Researcher: Here are the sequences.

Target, the bacterial iron-sulfur cluster assembly protein CyaY: MDQHEFMQLADQCLARAAAWLEQLDPDEVDYLTGDGVLTMEFGDGSRFVLSRQSATSQIWLAASAAGLHYTYDAASRQWLDDKHGDQLFSRLNKLVADKLGHPVAQ

Starting nanobody: EVQLQESGGGLVQAGGSLRLSCAASGSIFGINFMGWYRQAPGKQREVVAVIFVVGVTAYVDSVKGRFTISRDNAKNTVYLQMNSLKPEDTAVYYCNVEFADRDRPPEWGKGTLVTVSS

Predicted structure:
């Protein structure tokens, strides 16, 4: 994957995450976007970070000390982790729901 | 342009500790994050740990609880404290910087060798 294509896909990934977070209660989780990074802030002061890593053409999710990294799979059009093929947005939904203590919209 | 200088590598017995340093100089504003990658002989380079400008840190599973990344903003230096080292940690460790400006390519250090003997 060339870097131009990666940057476009990464922008779309972060934009999708932001659009999803906007549907949630900002009193439970707020978010801030920067160039290539999205920071989630929870009521207890903890944060998750979703960031592009252009050096490896990956998306990195830093959540509860875990560093999860995802590569875009063109066949499925999904960001998949490198070990078991878990989808980024499924994992992110679960991690946020676990942090909030209740299910959240997909 | 940014220059990255790693130091602190060497030979250590399994169970031992090392502290890597990466000093950044030059055009250092606009950094999104810094991190450590490693490459073992015959393997692809892998991310080890990152620290974002907001202070959030993250680690690959194989080093969690053993490695700690930290930053000294006054010195523009990132550290990797490596405890409970295993032979599997043997690799060349590279410092990396990612910039917020998408038109600035990431920069890499030249690497520092860590060898963990059994």
């Amino acid at each position: 994957m060339d870097q131009h294509e990666f940057m476009q896909l990464a922008d779309q990934c972060l934009a999708r995450a932001a659009a999803w977070l906007e549907q949630l209660d900002p009193d439970e989780v707020d978010y801030l976007t920067g160039d290539g990074v999205l920071t989630m802030e929870f009521g207890d002061g903890s944060r998750f970070v979703l960031s592009r890593q252009s050096a490896t053409s990956q998306i990195w999710l830093a959540a509860s000390a875990a560093g999860l990294h995802y590569t875009y799979d063109a066949a499925s059009r999904q960001w998949l982790d490198d070990k078991h093929g878990d989808q980024l947005f499924s994992r992110l939904n679960k991690l946020v729901a676990d942090k909030l203590g209740h299910p959240v919209a997909q | 342009e940014v220059q990255l200088q790693e130091s602190g590598g060497g030979l250590v017995q399994a169970g031992g500790s090392l502290r890597l340093s990466c000093a950044a100089s030059g055009s250092i504003f606009g950094i999104n994050f810094m991190g450590w990658y490693r490459q073992a002989p015959g393997k692809q380079r892998e991310v080890v740990a990152v620290i974002f400008v907001v202070g959030v840190t993250a680690y690959v599973d194989s080093v969690k609880g053993r490695f700690t990344i930290s930053r000294d903003n006054a010195k523009n230096t990132v550290y990797l404290q490596m405890n409970s080292l295993k032979p599997e940690d043997t690799a060349v460790y590279y410092c990396n910087v990612e910039f917020a400006d998408r038109d600035r390519p990431p920069e890499w250090g030249k690497g520092t060798l860590v060898t963990v003997s059994s």

How does the nanobody sit?

Modeller: All structures and binding outcomes here are computational estimates, and none has been measured. Numbering runs sequentially along each chain, not by an antibody scheme. CDR2 and nearby framework residues cover the target's strands around Val49, Ser51 and Trp60. CDR3 reaches the target's loop at Ser54 and its helix at Met7 and Asp11.

Researcher: Take binder threonine 57 to serine, in CDR2. The threonine only grazes target Ala62. How does this variant compare with the start?

Modeller: It is predicted to bind better and becomes the reference, the best design so far, on which the next swap is made. The serine just brushes target Ala65, so the contacts don't explain the gain.

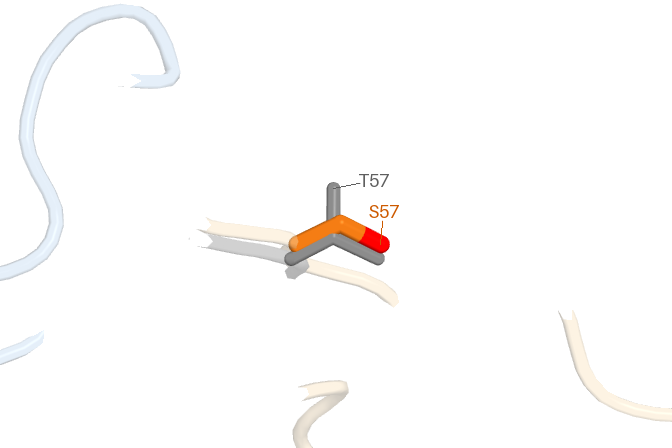
Threonine 57 to serine, with the old side chain gray and the new orange; target residues, blue in close-ups, are too distant to appear. The close-ups each come from a single predicted structure, whose polar contacts are dashed; the text follows the consensus of the predictions, so the two can differ.

Researcher: Phenylalanine 52, in CDR2, rests against target Val49, Ser51 and Trp60. Does swapping it to arginine raise binding?

Modeller: It doesn't; predicted binding drops sharply, and no reliable pose emerges. A flexible, charged chain probably suits this largely nonpolar patch poorly.

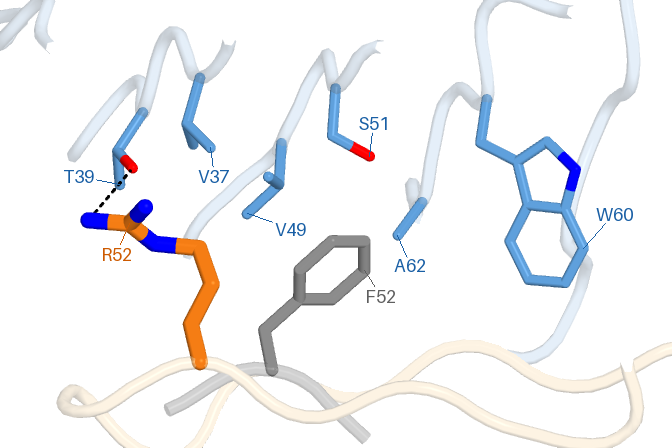
Phenylalanine 52 to arginine, with target Val49, Ser51 and Trp60.

Researcher: Does taking that same phenylalanine 52 to tyrosine weaken binding?

Modeller: No, it is predicted to strengthen it, and this becomes the reference. The ring still meets target Val49 and Ser51, loses Trp60, and gains a hydrogen bond to Ser51. Binder Asn32 shifts its own bond from Ser51 to the backbone of target Asp35. The added hydroxyl probably supplies a polar partner while the ring preserves packing.

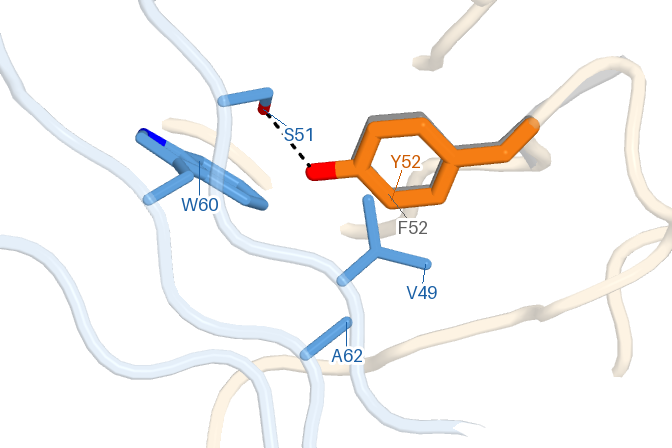
Phenylalanine 52 to tyrosine, with target Val49, Ser51 and Trp60.

Researcher: How would you classify tyrosine 52 to proline, replacing that ring and its bond to target Ser51?

Modeller: Strongly detrimental in the prediction, with no dependable pose. Proline lacks the ring's reach and may also distort CDR2.

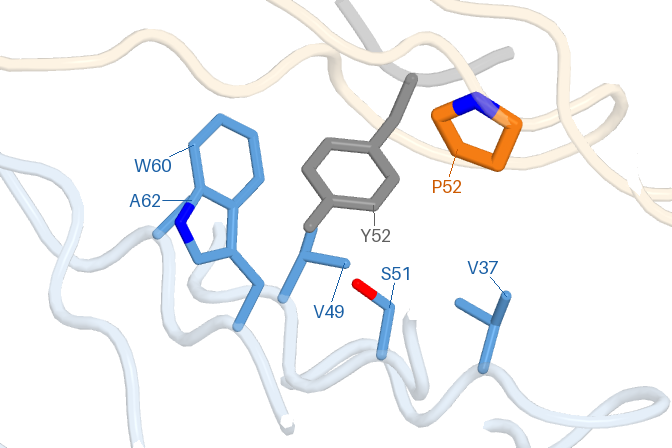
Tyrosine 52 to proline, with target Val49, Ser51 and Trp60.

Researcher: And tyrosine 52 to valine, at the same patch: does it improve, impair or maintain binding?

Modeller: It likely impairs it greatly. Valine touches target Val49 but misses Ser51. Being hydrophobic seems insufficient here, since the position favors an aromatic ring. Tyrosine stays.

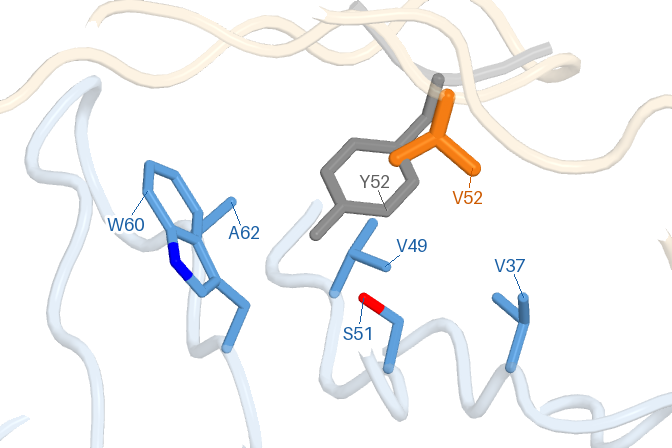
Tyrosine 52 to valine, with target Val49, Ser51 and Trp60.

Researcher: Tyrosine 59, in CDR2, forms backbone hydrogen bonds with target Ala65 and Gly67. How does arginine there compare with the reference?

Modeller: Predicted binding is comparable, so the reference stands. Those bonds persist, and because they join backbone to backbone, the side chain probably matters little.

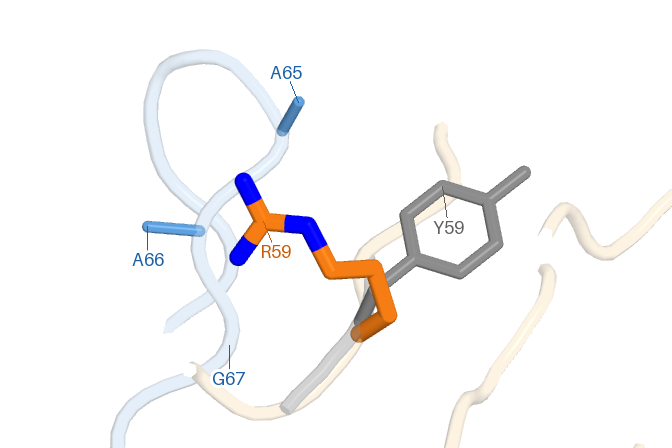
Tyrosine 59 to arginine, with target Ala65, Ala66 and Gly67.

Researcher: Glutamate 98, in CDR3, lies against target Gln53 and Ser54 and hydrogen bonds to the serine's side chain and backbone. Does aspartate raise binding?

Modeller: It doesn't; it lowers it in the prediction. Aspartate keeps the hydrogen bonds but loses the packing against both residues. With the charge unchanged, glutamate's extra length looks like the advantage.

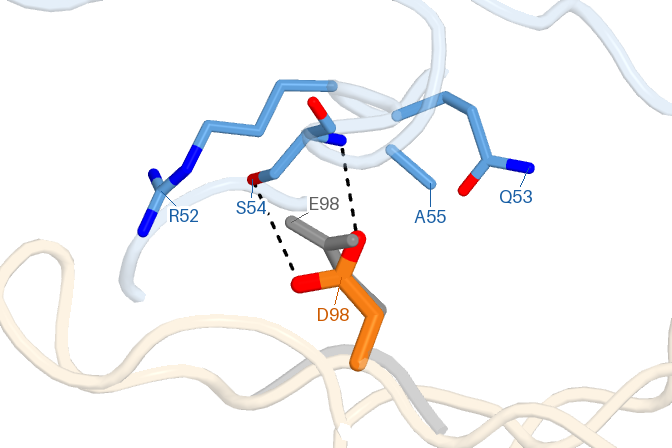
Glutamate 98 to aspartate, with target Gln53, Ser54 and Ala55.

Researcher: Arginine 102, in CDR3, leans on target Met7 and forms a salt bridge with Asp11. Does asparagine weaken binding?

Modeller: Yes, predicted binding falls steeply. Asparagine still touches Met7 and hydrogen bonds to target Asp11 and Arg52, but these neutral bonds apparently cannot replace the charge pairing.

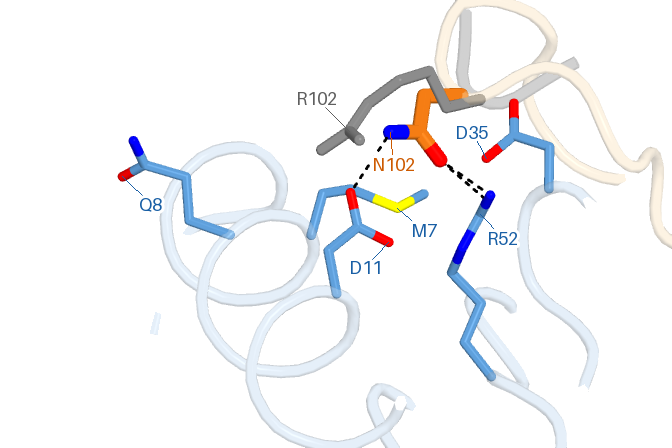
Arginine 102 to asparagine, with target Met7, Asp11 and Arg52.

Researcher: Alanine 100, in CDR3, makes a backbone hydrogen bond to target Arg52. How do you classify a swap to tryptophan?

Modeller: As highly detrimental to predicted affinity. That bond disappears, and the ring only skims target Asp35 and Arg52. Binder Asn32 also loses its bond to Asp35, though Arg102 gains one. The bulk probably displaces the loop without adding useful packing.

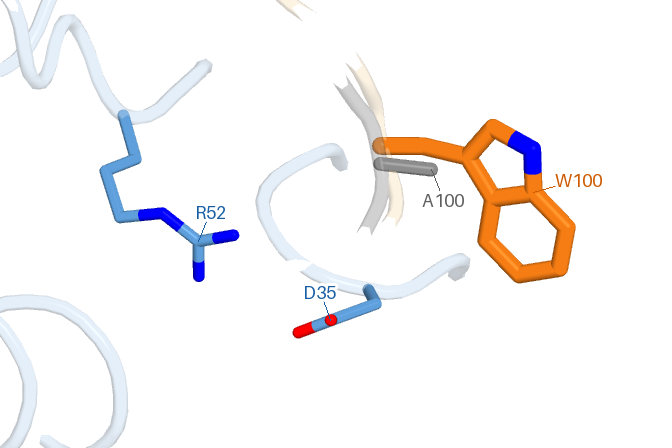
Alanine 100 to tryptophan, with target Asp35 and Arg52.

Researcher: Valine 54, in CDR2, has a backbone hydrogen bond to target Arg47. What is your estimate for isoleucine?

Modeller: It likely improves binding, and is carried into the reference. Isoleucine keeps the bond and also nestles against Arg47, while binder Tyr52 regains target Trp60. The extra carbon plausibly reaches the nonpolar stem of the arginine.

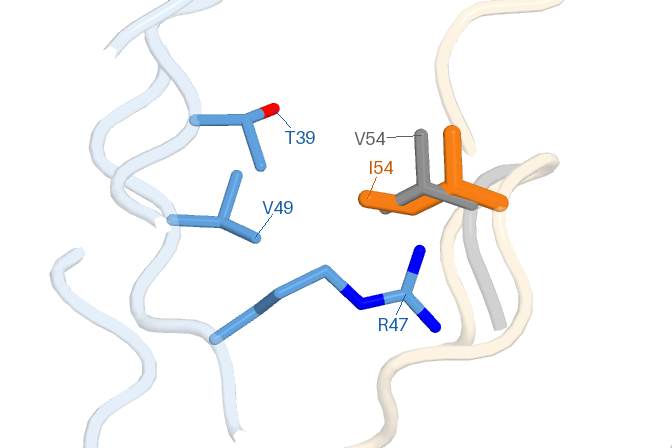
Valine 54 to isoleucine, with target Thr39, Arg47 and Val49.

Researcher: Phenylalanine 33, in CDR1, sits against target Gln53. With leucine there, how does the binder compare?

Modeller: It is predicted to bind much worse than the reference. Leucine loses Gln53 and hardly reaches target Ser51, and binder Tyr52 leaves Trp60. It seems to surrender the ring's contact and offer nothing in exchange.

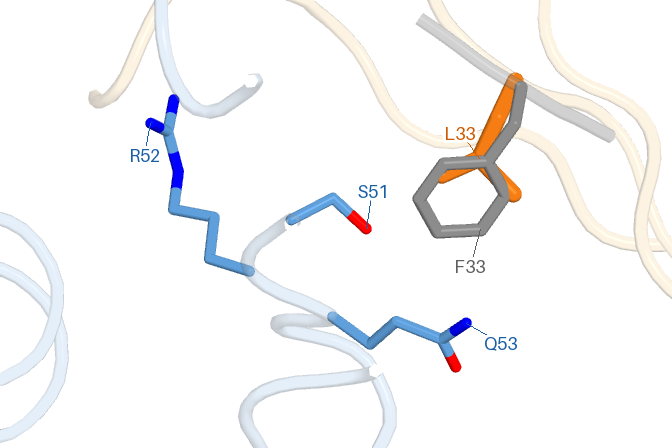
Phenylalanine 33 to leucine, with target Ser51, Arg52 and Gln53.

Researcher: Valine 56, in CDR2, contacts target Arg47 and Val49. Does isoleucine raise binding?

Modeller: It doesn't; predicted binding is flat, and valine stays. Isoleucine meets the same residues, while binder Ile54 loses its backbone bond to Arg47. Valine may already fill the useful space.

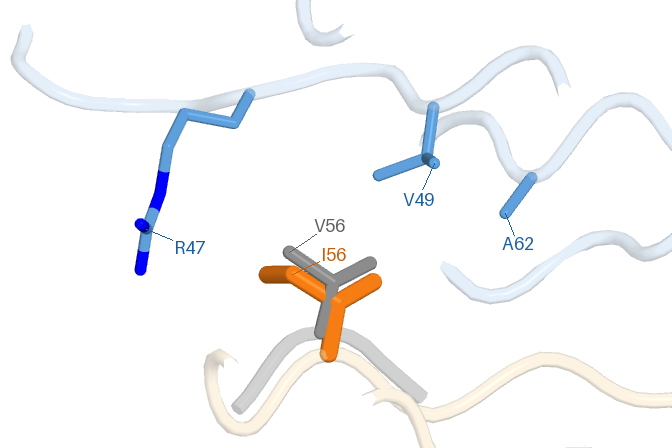
Valine 56 to isoleucine, with target Arg47, Val49 and Ala62.

Researcher: Back at phenylalanine 33, beside target Gln53, does asparagine weaken binding?

Modeller: No, the prediction is stronger, making this the reference. Asparagine hydrogen bonds to Gln53, and binder Tyr37 gains contact with target Trp60 as Tyr52 loses it. Leucine is similar in size but cannot make that bond, so pairing amide with amide is the likely benefit.

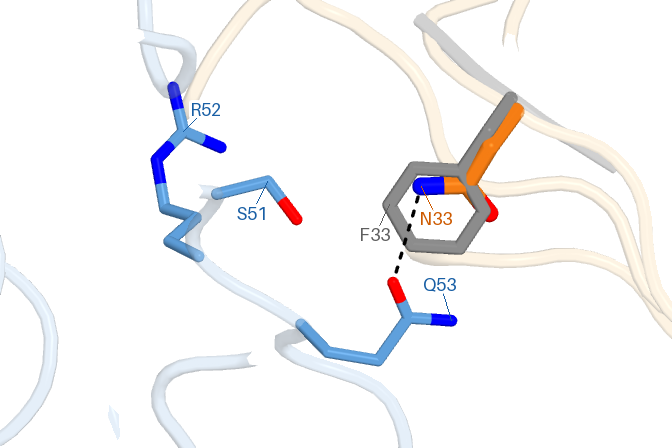
Phenylalanine 33 to asparagine, with target Ser51, Arg52 and Gln53.

Researcher: How would you class arginine 102 to tryptophan, at the contact with target Met7 and Asp11?

Modeller: Severely detrimental, by the prediction, and no convincing pose is found. Like asparagine, tryptophan has no positive charge to offer Asp11, which again suggests the salt bridge matters.

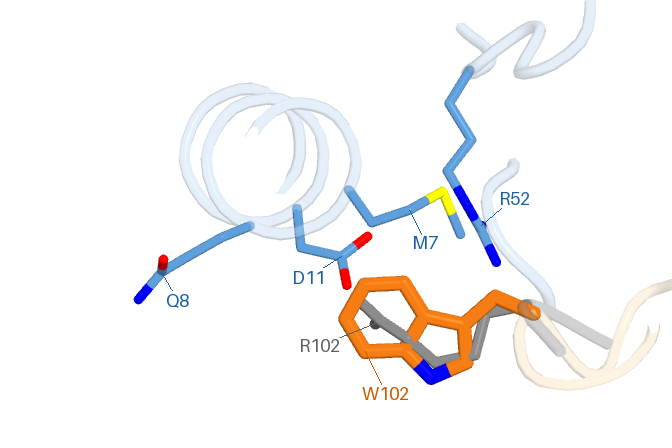
Arginine 102 to tryptophan, with target Met7, Asp11 and Arg52.

Researcher: Phenylalanine 99, in CDR3, makes only glancing contact with target Arg52. What do you expect from serine?

Modeller: It likely impairs binding. Serine gains a backbone hydrogen bond to Arg52, but other contacts rearrange, and neighboring Glu98 loses its packing against target Gln53. A large side chain here may help hold CDR3 in shape.

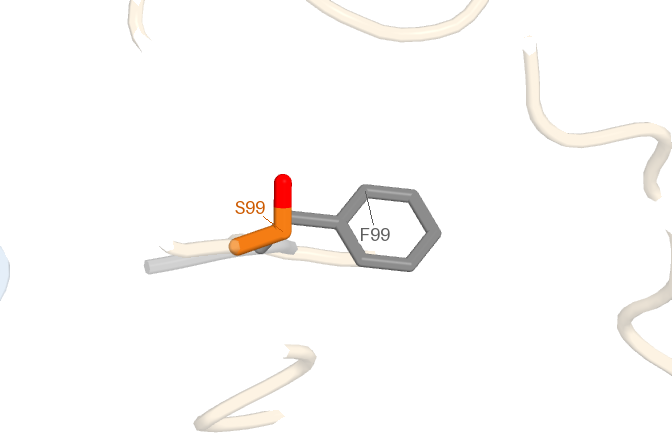
Phenylalanine 99 to serine, with no target residue near enough to draw.

Researcher: How does phenylalanine 99 to methionine, at that same glancing contact, compare with the reference?

Modeller: It is expected to bind comparably, so phenylalanine stays. Methionine gains the same backbone bond as serine, while binder Glu98 loses one to the backbone of target Ala55. Since serine fares worse, hydrophobic bulk probably counts for more than the new bond.

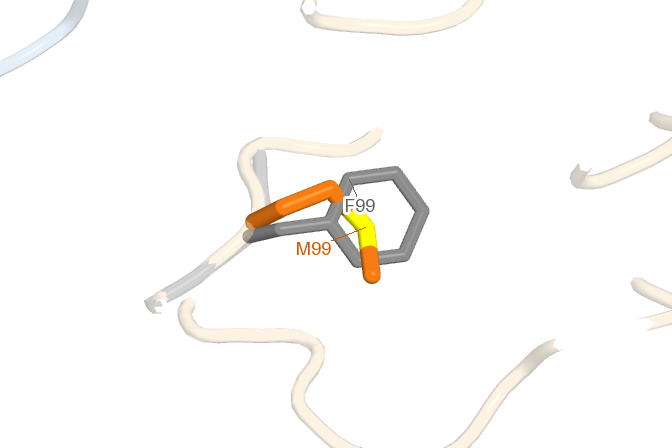
Phenylalanine 99 to methionine, with no target residue near enough to draw.

Researcher: Asparagine 96, in CDR3, hydrogen bonds to target Gln53. Does arginine raise binding?

Modeller: It doesn't; predicted binding is far lower, with no trustworthy pose. The long, charged chain may crowd the spot where binder Asn33, Tyr37 and Glu98 also meet Gln53.

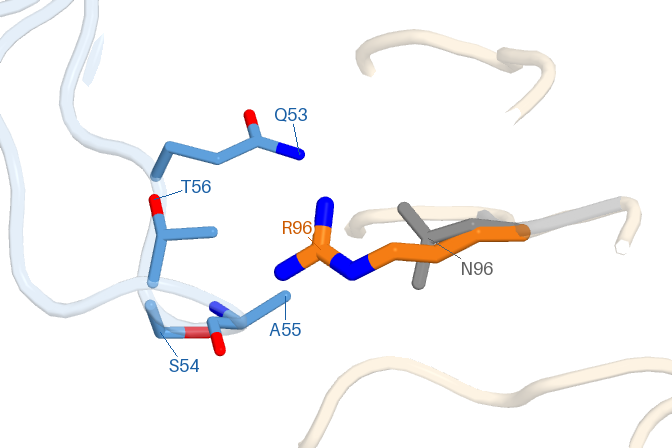
Asparagine 96 to arginine, overlaid on the earlier design's pose, with target Gln53, Ser54, Ala55 and Thr56.

Researcher: Which design comes out best overall?

Modeller: The one combining threonine 57 to serine, phenylalanine 52 to tyrosine, valine 54 to isoleucine and phenylalanine 33 to asparagine. It is predicted to bind far better than the start, with a confidently modelled interface, in which Ile54 now rests against target Thr39.

Its sequence: EVQLQESGGGLVQAGGSLRLSCAASGSIFGINNMGWYRQAPGKQREVVAVIYVIGVSAYVDSVKGRFTISRDNAKNTVYLQMNSLKPEDTAVYYCNVEFADRDRPPEWGKGTLVTVSS

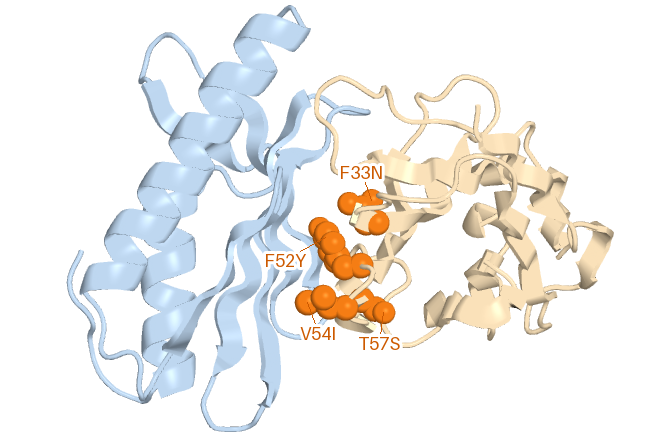
The final complex, target pale blue and binder pale orange, with side chains that differ from the start as orange spheres.

Researcher: So what does this target want from a binder?

Modeller: The predictions favor an aromatic ring at binder position 52, preferably tyrosine, to cover target Val49 and bond to Ser51. Beside it, they favor branched hydrophobic residues at 54 and 56, with isoleucine preferred at 54. Target Gln53 suits compact hydrogen-bonding partners, the asparagines at 33 and 96, alongside Tyr37. Glutamate at 98 has the reach for the Ser54 loop, and arginine at 102 pairs with Asp11. Position 59 binds through its backbone and tolerates arginine, while serine edges out threonine at 57 for unclear reasons.

They argue against losing the ring at 52 or the charge at 102, shortening 98 or 99, putting leucine at 33, and adding bulk at 96 or 100.